# Designing an antibody against an archaeal ArsR family regulator

A methionine at the end of a helix offered a flexible, oily side chain to any binder approaching this site. The target was an archaeal ArsR family transcriptional regulator, and the binder was an antibody Fv. All structures and binding effects described here came from computation rather than experiment.

Target sequence: MTREEEKILELLSGMGEMSTSEIEKEFSRLGESCPDGAVKHLMRLKSRGLVKGRMDRERRGWVWSLKNGAPQ

Starting design: VH: EVQLVQSGPEVKKPGASIKVSCRASGYSSRYAVITWVRQAPGQGLEWMGWIRIANGNTNSAQKFQGRVTMTTDTSTSTAYMEVRSLRSDDTAVYYCARLGIYPKPPFGFDYWGQGTLVTVSS VL: DIVMTQSPLSLPVTLGQPASISCRSSRGFDDDDDDASLNWFQQRPGQSPRRLIHNISNRDSGVPDRFSGSGSRTDFTLKISRVEAEDVGVYYCMQLLDSIYTFGQGTKVEIK

This is the structural model for those sequences.
Amino acid sequence: MTREEEKILELLSGMGEMSTSEIEKEFSRLGESCPDGAVKHLMRLKSRGLVKGRMDRERRGWVWSLKNGAPQ
Amino acid sequence: EVQLVQSGPEVKKPGASIKVSCRASGYSSRYAVITWVRQAPGQGLEWMGWIRIANGNTNSAQKFQGRVTMTTDTSTSTAYMEVRSLRSDDTAVYYCARLGIYPKPPFGFDYWGQGTLVTVSS
Amino acid sequence: DIVMTQSPLSLPVTLGQPASISCRSSRGFDDDDDDASLNWFQQRPGQSPRRLIHNISNRDSGVPDRFSGSGSRTDFTLKISRVEAEDVGVYYCMQLLDSIYTFGQGTKVEIK
Repeated sequence: MTREEEKILELLSGMGEMSTSEIEKEFSRLGESCPDGAVKHLMRLKSRGLVKGRMDRERRGWVWSLKNGAPQ
Repeated sequence: EVQLVQSGPEVKKPGASIKVSCRASGYSSRYAVITWVRQAPGQGLEWMGWIRIANGNTNSAQKFQGRVTMTTDTSTSTAYMEVRSLRSDDTAVYYCARLGIYPKPPFGFDYWGQGTLVTVSS
Repeated sequence: DIVMTQSPLSLPVTLGQPASISCRSSRGFDDDDDDASLNWFQQRPGQSPRRLIHNISNRDSGVPDRFSGSGSRTDFTLKISRVEAEDVGVYYCMQLLDSIYTFGQGTKVEIK
């Protein structure tokens, strides 16, 4: 698991559900590198069964959360 | 090193309130979700609620809604749990815990505070 | 309100023999419910609880492989393949559903 993937899991565990842009914004605020955006890492985490994604009408985009590990 | 340190034991009279603290330190402590669990003497574990340190979002067991308040201090990574209108059957060890989040591989780690004995007696 | 029911509540076992603890939820969850889980905890005498199993069947790091979890929907089982003296204590299931946790009553395991 990459450093970016671990950071994404950390963010989702602590913040709950986050949009892709919120995740990228948080990387920027922390001074962390997330080259090529977060989507690649999120899809990899999803394929490993660690996160899930859904379309959210209020946020007008995909939102992500941890799978089966923590309350929402 | 991840650690949860709770405030010390207390003795209270019925009708008083108690506020127990739980300071999270170590990896990812500002993104912790803190779960409060109590255990009366000789009894089982009872979930009270959880709170996210980063944003204060919370949920609690229906039994405690109305007399339990959970808060956070994000700057110190500390969670607080207050029980108002104490009764003798609130006598218990109160635990905070950090459950099932992915702070590091391998995932699935849990961390527990040392417990805080609260005794409610006249 | 969700109730988790454990059976048995007291489980005397012989060293080296298997032990099995069941946990039933009054309101279970489907396998595809990504927001739900079922966990198992051990509490040794005088200690804080320790998680053994998360999300039905995943052993936590450092937990011996003699512990295993299984089940689905409403019915879940914790098994100890060969009980050791250090396994004495109280075992709890705990469900996560609808963003709330619910503990079972506990099963006291002791050596007979």

Residues are numbered sequentially along each chain, without a standard antibody scheme. At the start, the heavy chain covered that methionine, target M15, and the helix leading up to it, including E10, L11, S13 and G14. The light chain brought an aspartate-rich CDR-L1 loop to target K52 and K67, and both chains met the target's tail, which ran on to Q72. Each variant was compared with its parent, the best design up to that point.

1. The first variant changed heavy-chain Y to K at position 27 in CDR-H1 and K to A at position 104 in CDR-H3. Y27 had grazed target E10, while K104 had no lasting contact. Predicted binding was improved, and this became the parent. Neither new residue held the target steadily. Heavy-chain Y31 even lost contact with target M15 and E26, as did heavy-chain Y102 with target L50, so the contacts did not explain the gain.

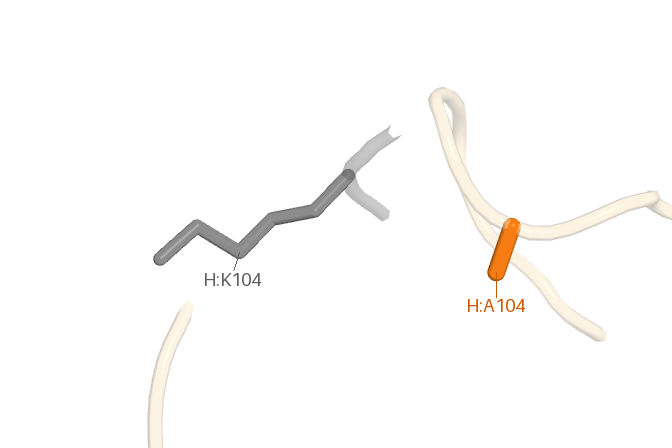
Heavy-chain K to A at position 104, with the old binder laid onto the new pose, shows the old side chain in gray and the new in orange, with no target residue (blue in other close-ups) near enough to draw. These views use one predicted model apiece and draw its polar contacts as dashes; the discussion ignores those that don't recur across predictions.

2. In the light chain, S to D at position 37 in CDR-L1 came with S to G at position 99 in CDR-L3. S37 had brushed target N68, and S99 had hydrogen-bonded to the backbone of target Q72. The pair was predicted to be harmless, with no gain, and the parent stayed. D37 settled against target G69, while G99 had no steady partner, so gains and losses may have cancelled.

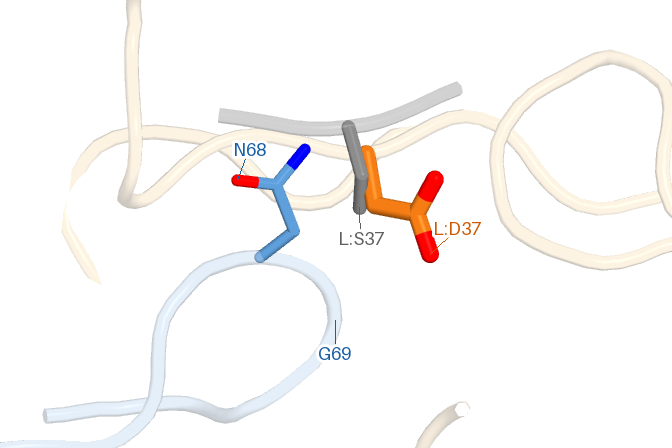
Light-chain S to D at position 37 is shown with target N68 and G69.

3. Heavy-chain Y to R at position 31 in CDR-H1 was paired with N to Y at position 55 in CDR-H2. Y31 had rested against target E10, L11 and G14, and N55 had hydrogen-bonded to the backbone of target M15. Predicted binding was sharply reduced. The pose shifted, with R31 against target L11 and M15, and Y55 against M15 without the hydrogen bond. Either substitution could have been responsible, and neither was kept.

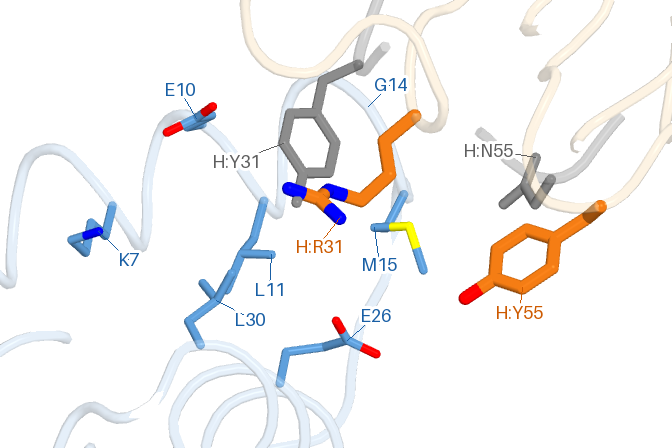
Heavy-chain Y to R at position 31 and N to Y at position 55 appear with target residues including E10, L11, G14 and M15.

4. Heavy-chain Y to A at position 31, on its own, removed the ring that lay on target E10, L11 and G14. This variant was far inferior by the score and was dropped. A31 made a backbone hydrogen bond with target G14 but none of the old packing, suggesting that this patch of helix needed a sizeable side chain to cover it.

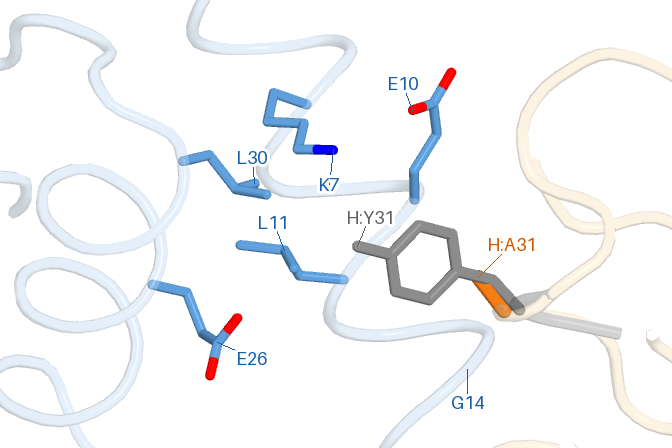
Heavy-chain Y to A at position 31 is shown with target residues including E10, L11 and G14.

5. Heavy-chain V to T at position 33 in CDR-H1 accompanied light-chain D to N at position 33 in CDR-L1. The valine had just reached target S13, and the aspartate's backbone had hydrogen-bonded to target N68. Predicted binding was unchanged, so the parent remained. The threonine added a hydrogen bond to the S13 backbone, and the asparagine kept the N68 bond. The new bond may only have repaid the cost of taking a hydroxyl out of water.

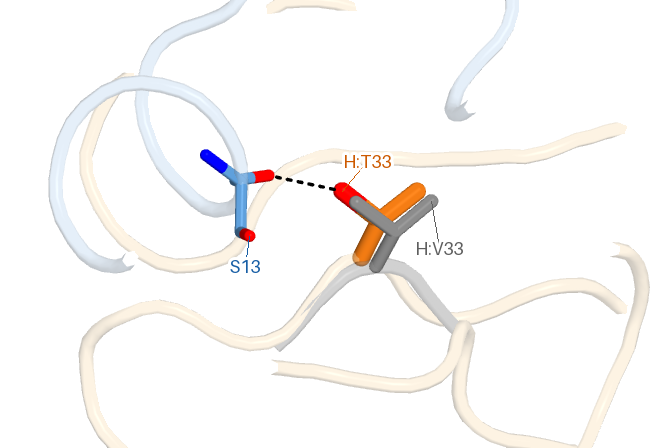
Heavy-chain V to T at position 33 appears beside target S13.

6. Heavy-chain R to N at position 52 in CDR-H2 was combined with light-chain A to D at position 36 in CDR-L1. R52 had lain against target M15 and hydrogen-bonded to the backbones of target S13 and P71, while the A36 backbone had bonded to target N68. The pair was predicted to be very harmful and was discarded. No reliable pose emerged. Asparagine may have been too short to bridge helix and tail, or another aspartate may have disturbed an already acidic loop.

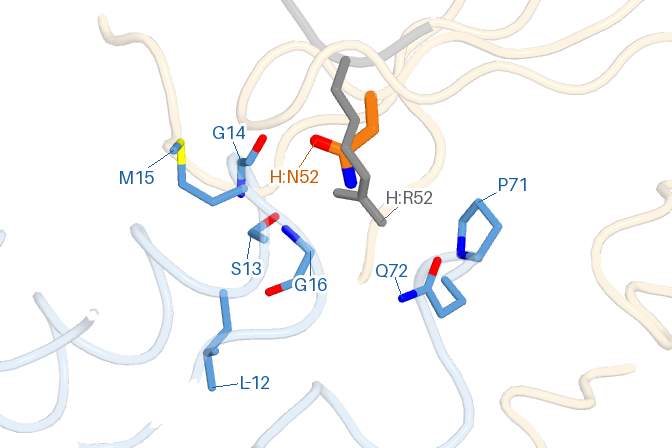
Heavy-chain R to N at position 52 is laid onto the parent's pose near target S13, M15 and P71.

7. Heavy-chain F to S at position 109 replaced a CDR-H3 residue with no stable target contact. The substitution was predicted to be helpful and was carried into the new parent. S109 made no steady contact either. Elsewhere, heavy-chain Y31 regained its packing on target M15, while light-chain Y101 loosened from target P71. An indirect effect on loop shape was plausible, though the contacts did not establish it.

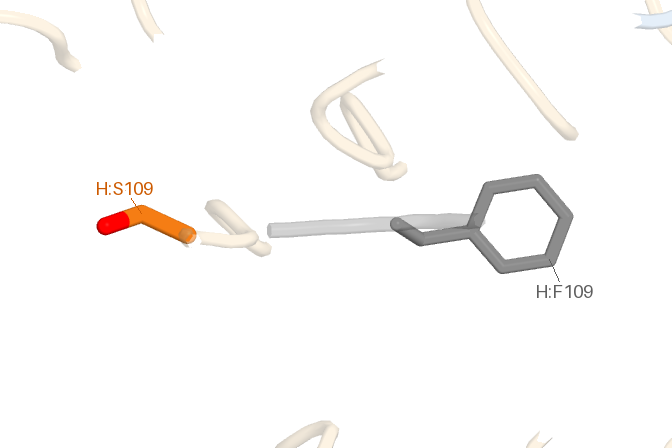
Heavy-chain F to S at position 109 is shown with the old binder laid onto the new pose and no target residue near enough to draw.

8. The heavy chain received R to N at position 30 in CDR-H1 and N to Q at position 55. R30 had sat near the similarly positive target R29, and N55 had bonded to the target M15 backbone. Predicted binding was greatly reduced, and the parent stood. N30 had no steady contact, while Q55 kept the bond and also pressed against M15. Heavy-chain R52 lost its packing on M15, and heavy-chain P103 and A104 lost the contact they had by then formed with target L9. The longer glutamine may have crowded the site, though it was not tested alone.

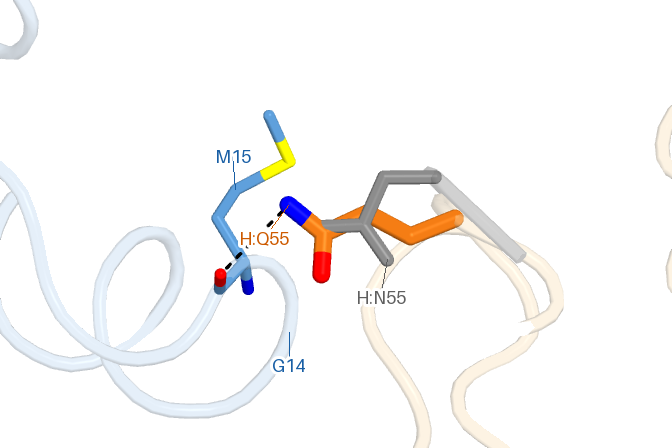
Heavy-chain N to Q at position 55 appears with target G14 and M15.

9. Light-chain D to E at position 31 lengthened a CDR-L1 side chain that had no regular partner on the target. It was predicted to be harmless but was not adopted. The glutamate found no partner either, as might be expected for a small change that preserved charge outside the contact surface.

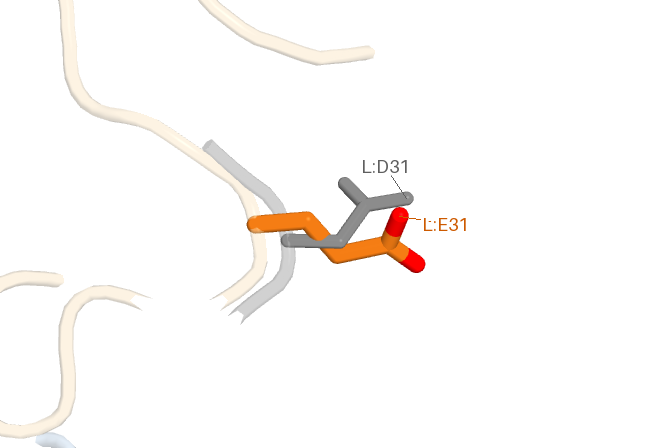
Light-chain D to E at position 31 is shown with no target residue near enough to draw.

10. Heavy-chain Y to L at position 31 came with light-chain D to N at position 35 in CDR-L1. In this parent, Y31 covered target E10, L11, G14 and M15 and hydrogen-bonded to target E26. D35 formed a salt bridge with target K52 and both touched and hydrogen-bonded to target Q72. Predicted binding was unchanged, leaving the parent in place. L31 covered the same patch without the E26 bond, and N35 hydrogen-bonded to K52. Nonpolar bulk seemed sufficient at heavy-chain position 31, even without a ring.

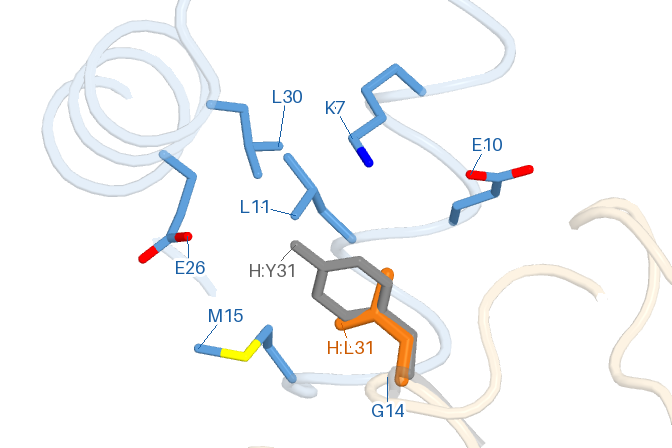
Heavy-chain Y to L at position 31 appears with target residues including E10, L11, M15 and E26.

11. Heavy-chain R to S at position 30 removed the positive charge near target R29. The variant was level with the parent by the score and was not kept. S30 made no lasting contact, so the like charges had probably cost little. Since the arginine seemed dispensable, suspicion in variant 8 fell more on glutamine 55, although serine was an imperfect stand-in for asparagine.

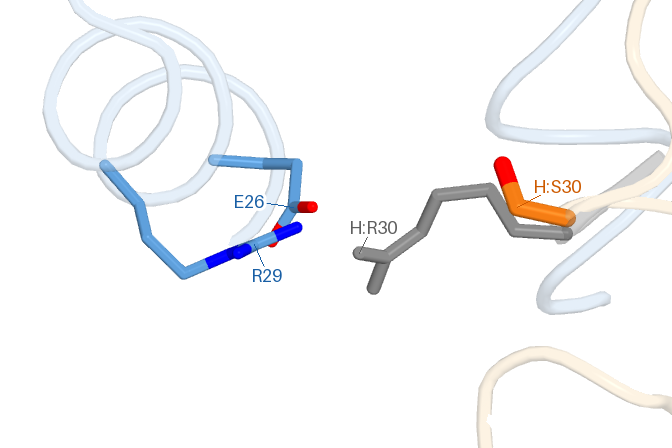
Heavy-chain R to S at position 30 is shown with target E26 and R29.

12. Heavy-chain Y to F at position 31 was joined by light-chain Y to W at position 101 in CDR-L3. Y31 had covered the helix patch and bonded to target E26, while Y101 had only skimmed target P71. Predicted binding was reduced, and the pair was dropped. F31 kept the packing without the hydrogen bond, and W101 had no steady contact. Light-chain L96 lost target P71, and heavy-chain I101 lost target S13. The bulkier tryptophan might have displaced neighbouring loops, but this variant alone could not separate the substitutions.

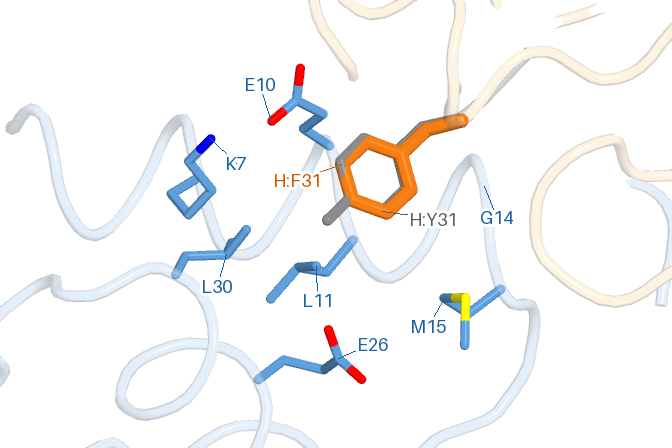
Heavy-chain Y to F at position 31 appears with target residues including E10, L11, M15 and E26.

13. Light-chain Y to D at position 101 put a small acid in place of the ring that skimmed target P71. This was predicted to be harmful, and the parent stayed. D101 made no stable contact, and heavy-chain I101 again left target S13, this time meeting target G69. The tyrosine may therefore have helped position CDR-H3 despite touching little of the target itself.

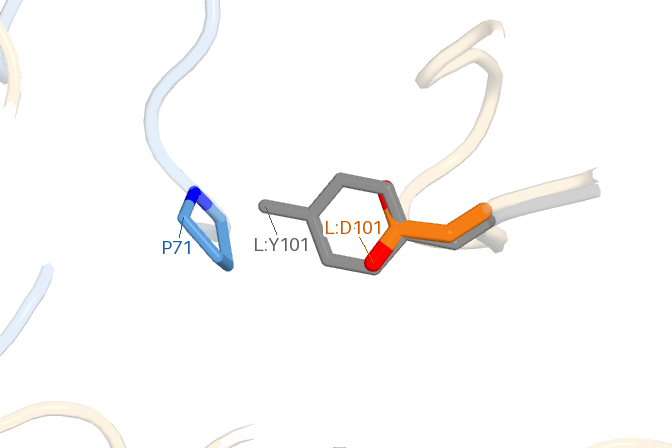
Light-chain Y to D at position 101 is shown beside target P71.

14. Light-chain D to N at position 35, now alone, neutralized the side chain that engaged target K52 and Q72. Predicted binding was unchanged, and the parent was retained. N35 hydrogen-bonded to both residues, so a neutral polar contact apparently served as well as the salt bridge.

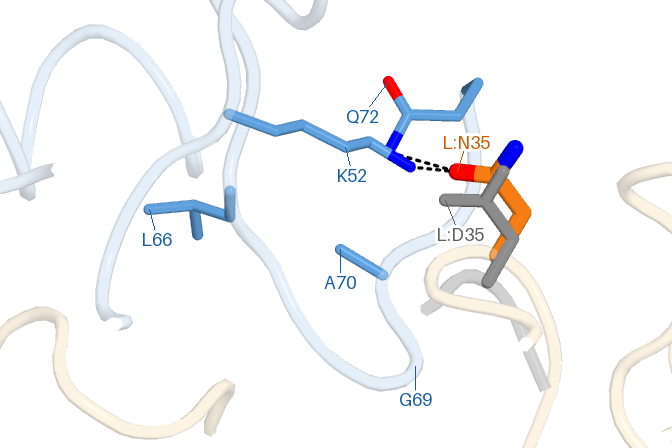
Light-chain D to N at position 35 appears with target residues including K52 and Q72.

15. Heavy-chain Y to F at position 31, by itself, removed only the hydroxyl that bonded to target E26. It was predicted to be harmless, though it did not displace the parent. F31 still covered target E10, L11, G14 and M15. As with leucine, packing seemed to matter more than the hydrogen bond, and the result pointed to the light-chain tryptophan as the liability in variant 12.

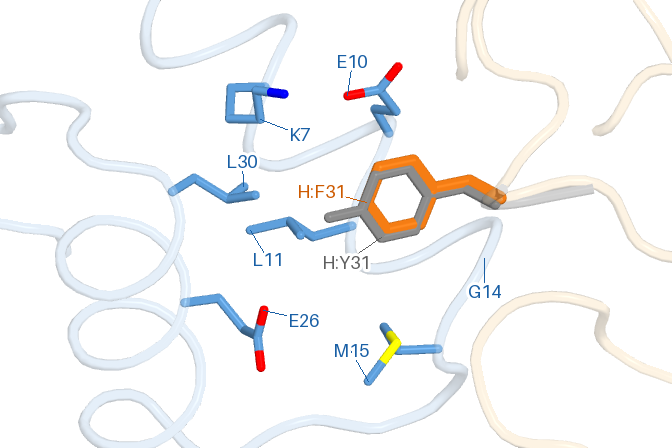
Heavy-chain Y to F at position 31 is shown among target residues including L11, G14, M15 and E26.

16. Heavy-chain R to W at position 52 was paired with light-chain D to G at position 34 in CDR-L1. R52 had linked target S13, M15 and P71. D34 had leaned on target K52 and K67 and made backbone-to-backbone hydrogen bonds with target N68 and G69. By the score, the variant was far inferior, and it was set aside. The complex could not be modelled with confidence. Tryptophan probably could not reproduce arginine's hydrogen bonds, and glycine may have loosened its loop, but their shares of the loss were unknown.

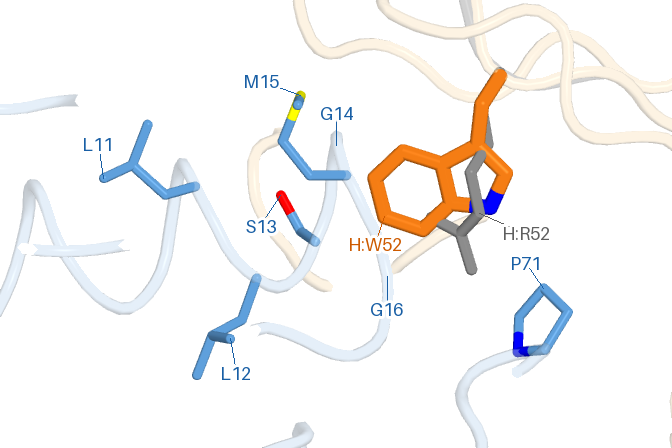
Heavy-chain R to W at position 52 is laid onto the parent's pose near target S13, M15 and P71.

17. Light-chain D to N at position 35 returned with L to M at position 96 in CDR-L3. D35 had engaged target K52 and Q72, and L96 had lain along target G69, A70 and P71. Predicted binding was unchanged, and the parent stayed. N35 hydrogen-bonded to K52, while M96 packed only against G69. New contacts elsewhere, including a salt bridge from light-chain D34 to target K67, may have compensated.

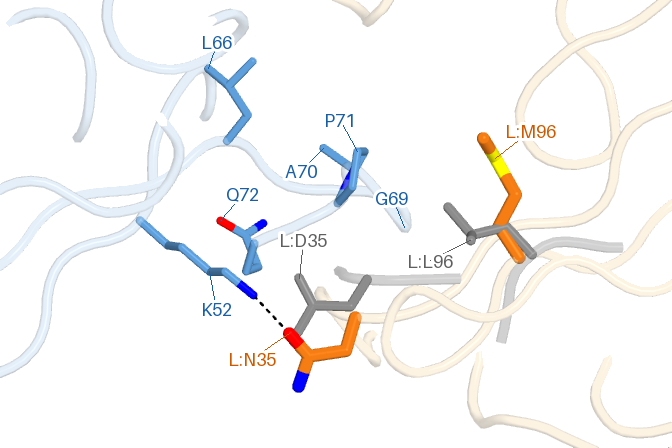
Light-chain D to N at position 35 and L to M at position 96 appear with target residues including K52, G69, A70, P71 and Q72.

The best design overall was variant 7, whose predicted binding was greatly improved over the start and whose interface was modelled with confidence. It carried heavy-chain Y to K at position 27, K to A at position 104 and F to S at position 109.

Final design: VH: EVQLVQSGPEVKKPGASIKVSCRASGKSSRYAVITWVRQAPGQGLEWMGWIRIANGNTNSAQKFQGRVTMTTDTSTSTAYMEVRSLRSDDTAVYYCARLGIYPAPPFGSDYWGQGTLVTVSS VL: DIVMTQSPLSLPVTLGQPASISCRSSRGFDDDDDDASLNWFQQRPGQSPRRLIHNISNRDSGVPDRFSGSGSRTDFTLKISRVEAEDVGVYYCMQLLDSIYTFGQGTKVEIK

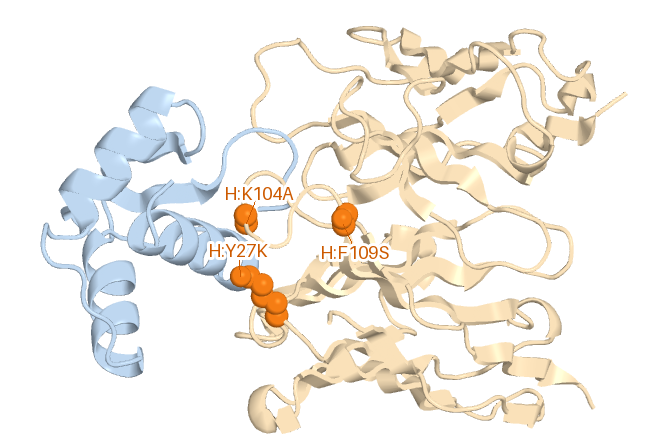
The whole final complex shows the target in pale blue, the binder in pale orange and the side chains that differ from the start as orange spheres.

The predictions favored a binder that held both the target's helix and its tail. On the helix, heavy-chain position 31 needed a large, mostly nonpolar side chain: tyrosine, phenylalanine and leucine all served, whereas alanine did not. Heavy-chain R52 and N55, which hydrogen-bonded to the target's backbone around M15, looked best left alone, although they were only ever replaced alongside another substitution.

Along the tail, the favored design used the backbone of light-chain D34, a polar side chain at light-chain position 35 (aspartate or asparagine) and a nonpolar one at light-chain position 96 (leucine, with methionine tolerated). Light-chain position 101 favored tyrosine over tryptophan or aspartate.

The predicted gains came from positions with little initial contact, most clearly from a small polar residue at heavy-chain position 109. The predictions thus favored exploring around the interface, while avoiding a tiny side chain on the helix patch, bulkier residues at heavy-chain position 55, or loss of the arginine that bridged helix and tail.